Researcher: The target is a phage tail assembly protein from Ascidiaceihabitans, or one domain of it: MSTFTVTKNPEFTTDVEVMQPTGNGHDKKILRTRFRVVPNSEANEFDLSTFEGTQAYLDHIVITFENLVDENKDPMICDANLRSDLMDLPYIQNALVSAYTSALVGAKRGN

The starting design is a 71-residue minibinder: SDEERYKTLARLEVQFIRLKLRQIKEAPEGKLVNARILREFVEESPVKTEEMKEVLKAIKEYIEELEAEQQ

How do they meet?

Modeller: The binder's first helix sets Leu12 and Phe16 against a hydrophobic patch that includes target Leu48, Tyr57 and Val97, with hydrogen bonds around its rim. The second helix brings Phe41 to target Met19. All structures and binding changes here are computed, not measured.

Researcher: Which way does affinity move with R5K?

Modeller: Sharply downward, in the prediction. Binder Arg5 only grazes target Asn40 and Leu104, yet the lysine mutant has no reliable pose. Such light contacts don't explain the drop.

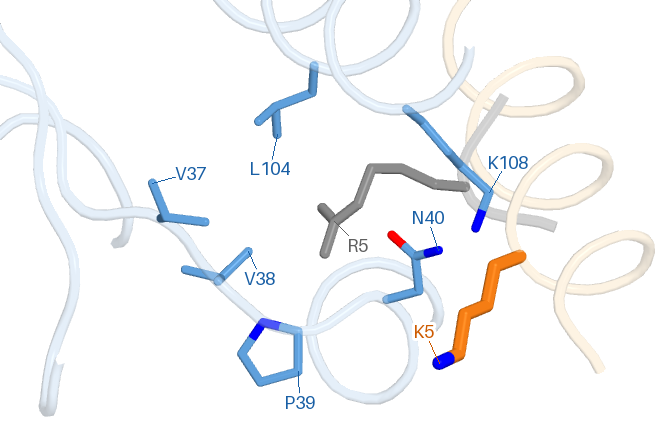
R5K, with the old side chain gray, the new one orange, and target residues including Val38, Asn40 and Leu104 blue. Dashes in these pictures mark polar contacts in a single prediction; the text follows the consensus of the predictions, so the two can differ.

Researcher: Estimate whether L12Y improves, impairs or maintains binding.

Modeller: It likely impairs it severely. Binder Leu12 nestles against target Ala43, Leu48 and Tyr57, and the mutant cannot be placed with confidence. Tyrosine may be too bulky or polar for that pocket.

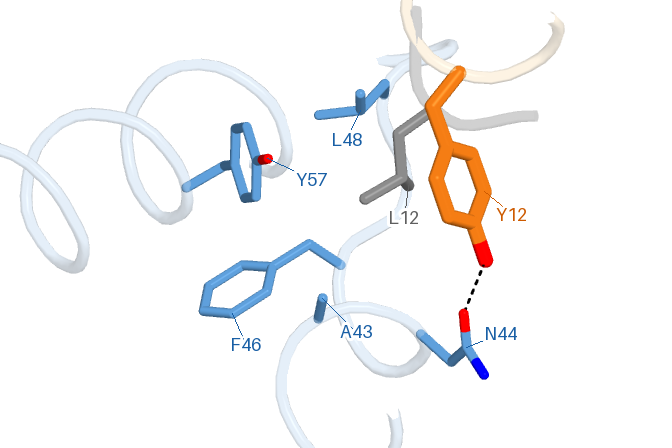
L12Y beside target Ala43, Leu48 and Tyr57.

Researcher: In which direction does L9E/K20Q push binding?

Modeller: Upward, as modelled, making this the reference, the design that substitutions now build on. Binder Glu9 keeps leucine's contacts with target Leu104 and Val105 but leaves Tyr100. Binder position 20 trades a hydrogen bond to target Gln93 for packing against Asn94. The pair doesn't show which substitution helps.

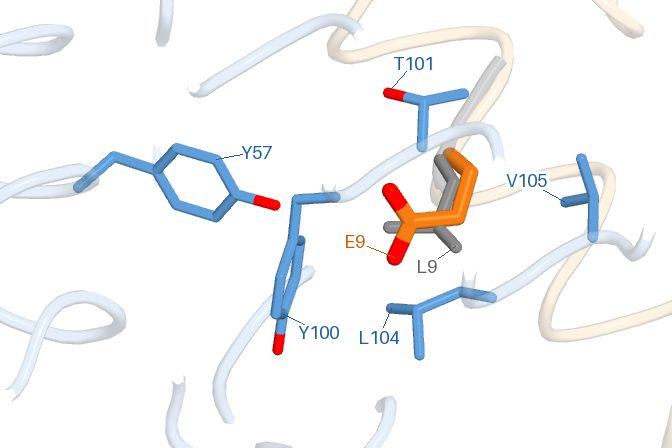
L9E beside target Tyr100, Leu104 and Val105.

Researcher: Would dropping Q15K/E40D mean missing a better binder?

Modeller: No, predicted binding declines. Binder Lys15 still lies against target Leu48 and Ser49 but lacks glutamine's hydrogen bond to the Leu48 backbone. Binder Asp40 loses glutamate's faint contact with target Met19, and binder Thr8 lets go of target Ala43 and Asn44. Either substitution could be responsible.

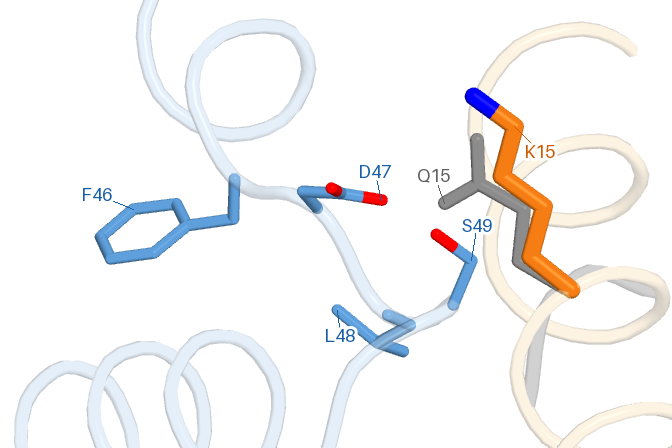
Q15K beside target Leu48 and Ser49.

Researcher: Suppose I introduce E9K/F16W. What happens to binding?

Modeller: It is predicted to fall steeply, with no dependable pose. Lysine reverses the charge beside target Leu104 and Val105, while tryptophan may crowd the space between target Leu48, Thr54 and Val97. Their effects can't be separated.

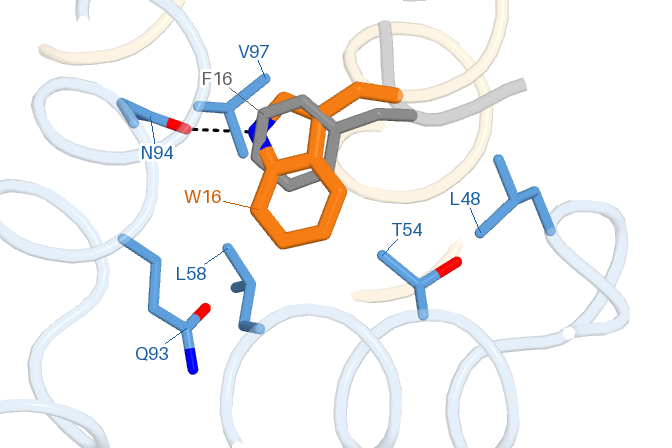
F16W among target Leu48, Thr54 and Val97.

Researcher: Is the F16K/F41T mutant worse at binding than the reference?

Modeller: Yes, it is predicted to be far worse, and no convincing complex forms. The binder loses two aromatic rings, one against target Leu48 and Val97, the other against Met19 and Asn94. Burying lysine's charge is plausibly costly, though threonine may contribute.

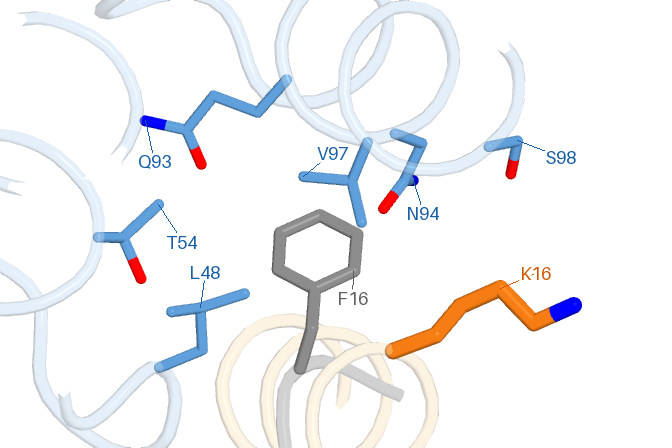
F16K among target Leu48, Asn94 and Val97.

Researcher: Which way does affinity move with E9L?

Modeller: Far downward, by prediction. Leucine touches target Leu104 and Val105 as glutamate does, but binder Arg5 and Arg11 lose hydrogen bonds to the target backbone at Val38, Asn44 and Phe46. With binder Gln20 present, glutamate is favored, perhaps because it helps position the neighboring helix residues.

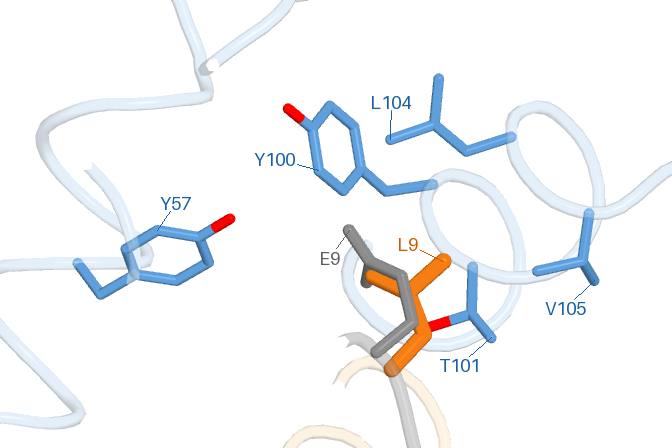
E9L beside target Tyr100, Leu104 and Val105.

Researcher: Would you expect E40D alone to improve, impair or maintain binding?

Modeller: It likely impairs it greatly. The shorter acid no longer brushes target Met19. Binder Ile37 and Phe41 also lose that methionine, and binder Val33 leaves target Gly25, suggesting that the second helix sits less snugly.

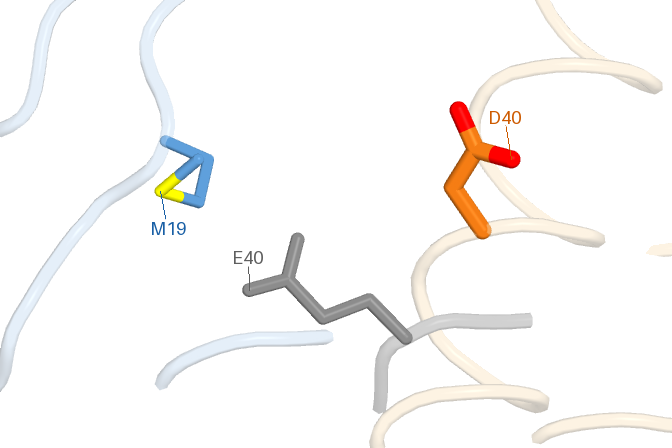
E40D near target Met19.

Researcher: In which direction does E44D push binding?

Modeller: Nowhere; predicted binding stays about level, and the reference stands. Neither acid at this second-helix position holds a stable contact with the target, so length probably matters little.

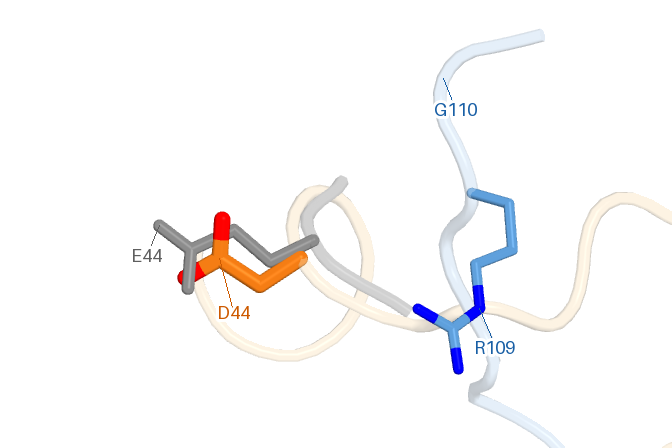
E44D with target Arg109 and Gly110.

Researcher: Would I miss a better binder by skipping R11P?

Modeller: No, computed binding declines drastically, leaving no trustworthy pose. Binder Arg11 hydrogen-bonds to the backbone of target Asn44 and Phe46. Proline cannot donate those bonds and probably distorts the first helix too.

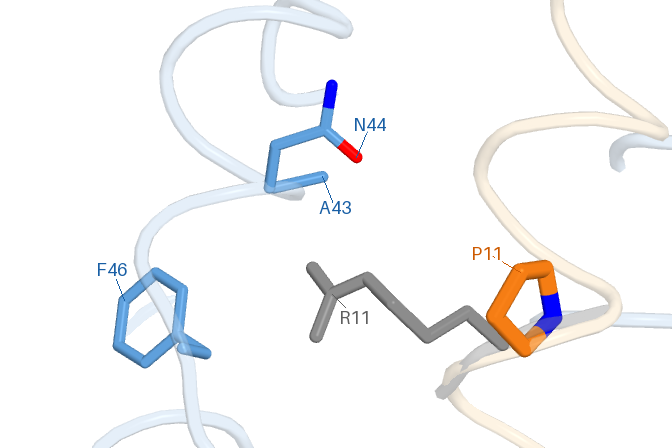
R11P beside target Ala43, Asn44 and Phe46.

Researcher: What happens to binding if I introduce E44F?

Modeller: It is expected to stay about the same, so the reference keeps glutamate. The ring finds no lasting partner either, and binder Gln20 loses its packing against target Asn94 without evident cost.

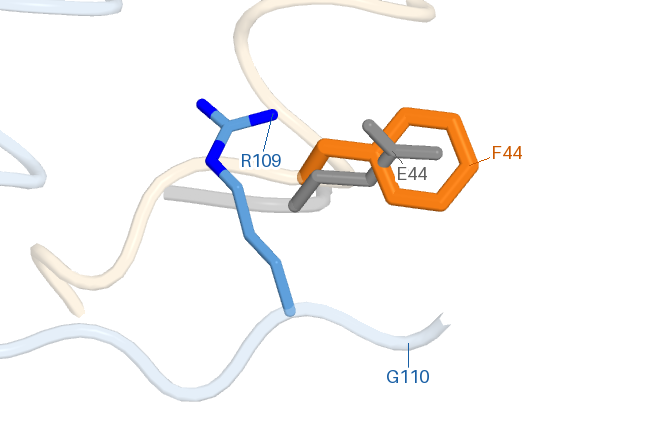
E44F with target Arg109 and Gly110.

Researcher: Does E9L/F16L bind worse than the reference?

Modeller: Yes, much worse in the model, and the binder shifts. Its residue 9 moves from target Leu104 and Val105 to Tyr100 and Thr101. Its Leu16 keeps target Thr54 and Val97 and gains Leu58, but loses Leu48, Gln93 and Asn94. Since E9L is damaging alone, the share due to F16L is unclear.

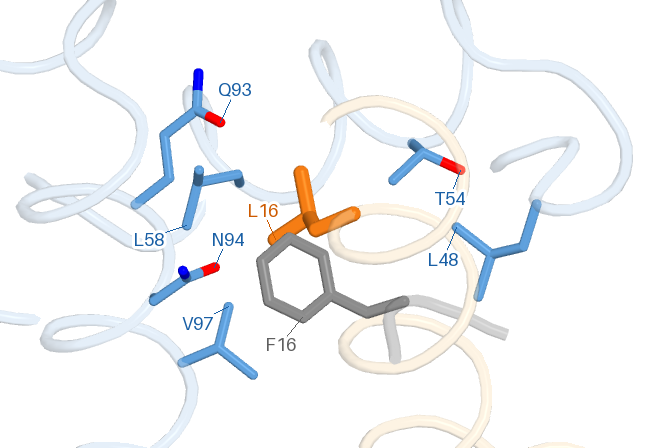
F16L among target Leu48, Thr54, Leu58 and Val97.

Researcher: Which way does affinity move with L19R?

Modeller: Upward, in the prediction, and this mutant becomes the reference. Binder Arg19 retains leucine's packing against target Ser49 and Thr50, reaches Phe51 and hydrogen-bonds to the Thr50 backbone. A long chain with a polar tip seems to suit this rim. Binder Gln20 also gains a hydrogen bond to target Asn94.

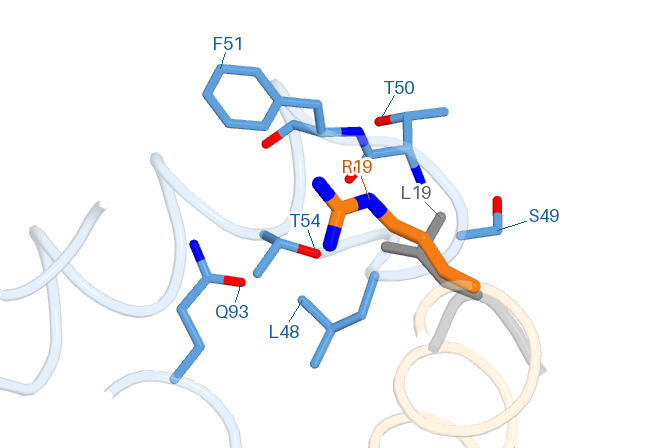
L19R beside target Ser49, Thr50 and Phe51.

Researcher: Estimate whether R5E improves, impairs or maintains binding.

Modeller: It likely impairs it. Binder Glu5 forms a salt bridge with target Lys108, but gives up arginine's hydrogen bond to the target Val38 backbone and its packing against Asn40. The new charge pair apparently doesn't repay those losses.

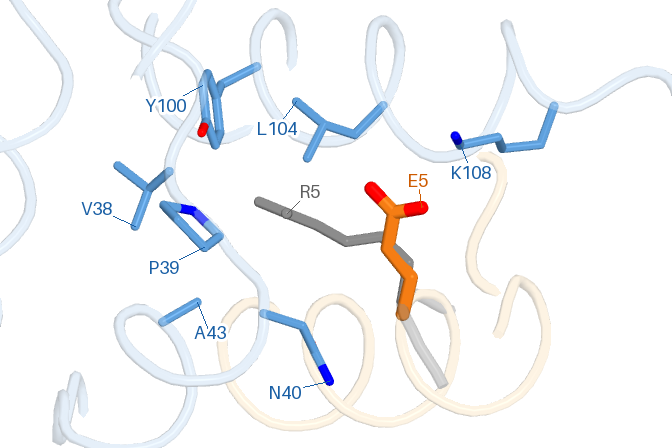
R5E with target Val38, Asn40 and Lys108.

Researcher: In which direction does L12A push binding?

Modeller: Steeply downward, as computed. Binder Leu12 contacts target Ala43, Phe46, Leu48 and Tyr57, whereas alanine reaches only Leu48. Together with the tyrosine result, this suggests a pocket sized for a medium hydrophobic side chain.

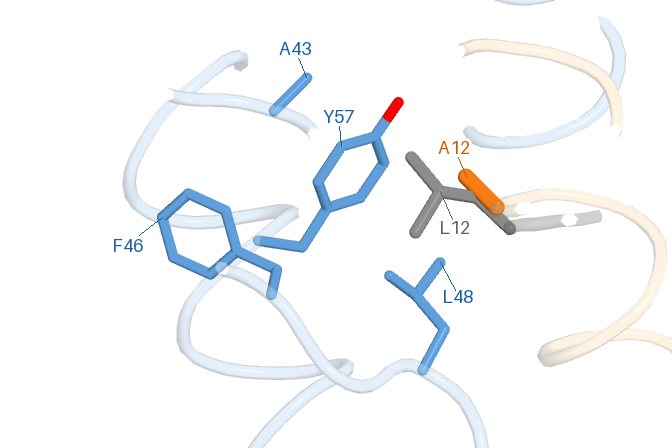
L12A among target Ala43, Phe46, Leu48 and Tyr57.

Researcher: Would leaving out E9D mean missing a better binder?

Modeller: No, predicted binding drops heavily. Aspartate keeps the charge and the contact with target Val105 but loses Leu104, while binder Phe41 loses target Ser98. Glutamate's length seems to matter, since negative charge alone is not enough.

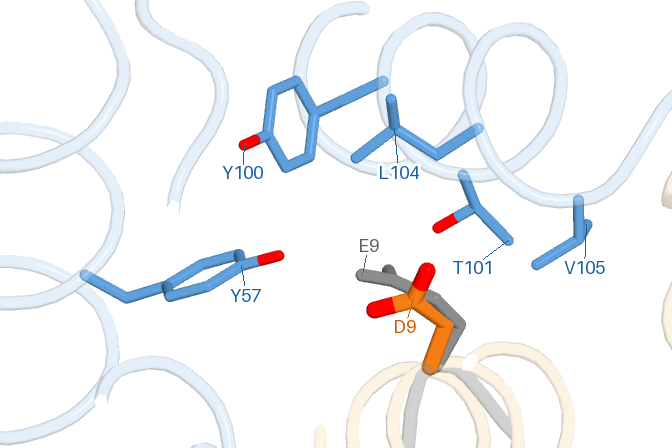
E9D beside target Leu104 and Val105.

Researcher: Suppose I introduce F41V. What happens to binding?

Modeller: Modelled binding increases, giving a new reference. Phenylalanine rests against target Met19, Asn94, Ala95 and Ser98, a surface valine merely skims. However, binder Gln20 gains a hydrogen bond to the target Pro90 backbone, and binder Glu40 a salt bridge with target Lys28. Removing bulk may let those polar groups settle into place.

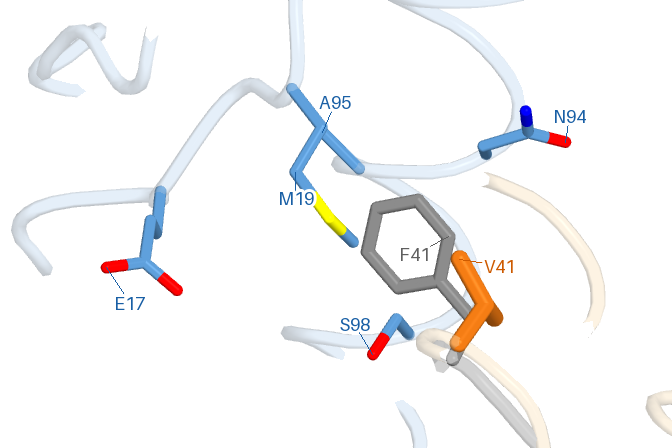
F41V near target Met19, Asn94 and Ser98.

Researcher: Is E9D/V41T worse at binding than the reference?

Modeller: Yes, far worse by prediction. Binder Asp9 again loses target Leu104, and binder Arg11 loses its bond to the target Phe46 backbone. Threonine touches the target as lightly as valine does. E9D is the likelier cause, given its earlier effect alone.

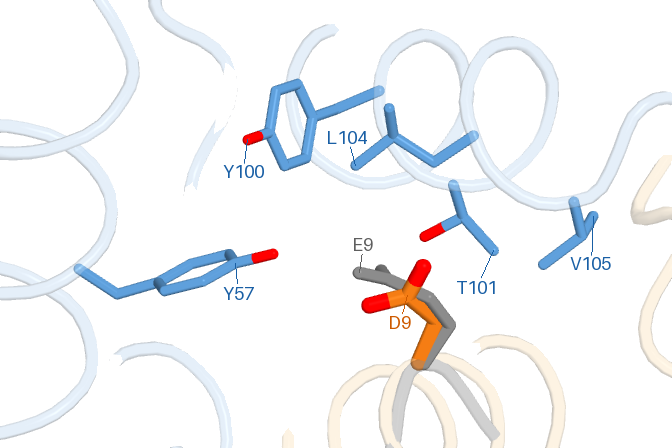
E9D with target Tyr100, Leu104 and Val105.

Researcher: Which design comes out best overall?

Modeller: The one carrying L9E/L19R/K20Q/F41V. It has a confidently modelled interface and is predicted to bind far better than the start: SDEERYKTEARLEVQFIRRQLRQIKEAPEGKLVNARILREVVEESPVKTEEMKEVLKAIKEYIEELEAEQQ

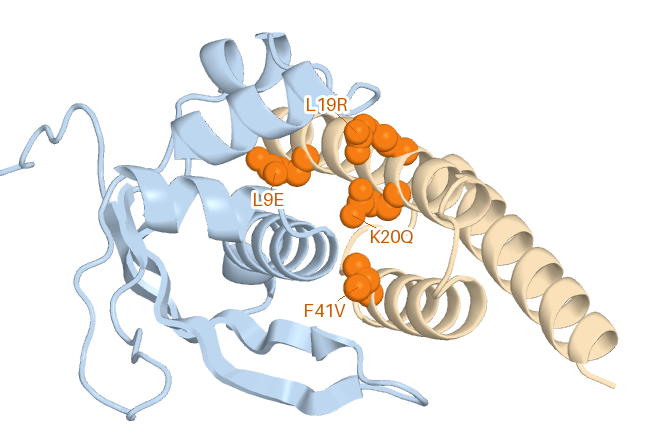
The final complex, with the target pale blue, the binder pale orange and the substituted side chains as orange spheres.

Researcher: What does this target want from a binder?

Modeller: The predictions favor a helix with Leu12 and Phe16 on the hydrophobic patch around target Leu48. Around them, binder Arg5, Arg11, Gln15, Gln20 and Arg22 offer hydrogen bonds to the target backbone, and binder Arg19 stretches along target Ser49 to Phe51. Binder position 9 favors glutamate over leucine or aspartate. On the second helix, Glu40 has the reach for target Met19 and Lys28, valine beats phenylalanine at 41, and position 44 tolerates both replacements tried.

The predictions argue against a much larger or smaller side chain at binder position 12, shorter acids at 9 or 40, lysine or glutamate at 5, and proline at 11. Keeping binder Phe16 looks prudent, although its replacements appear only alongside other substitutions.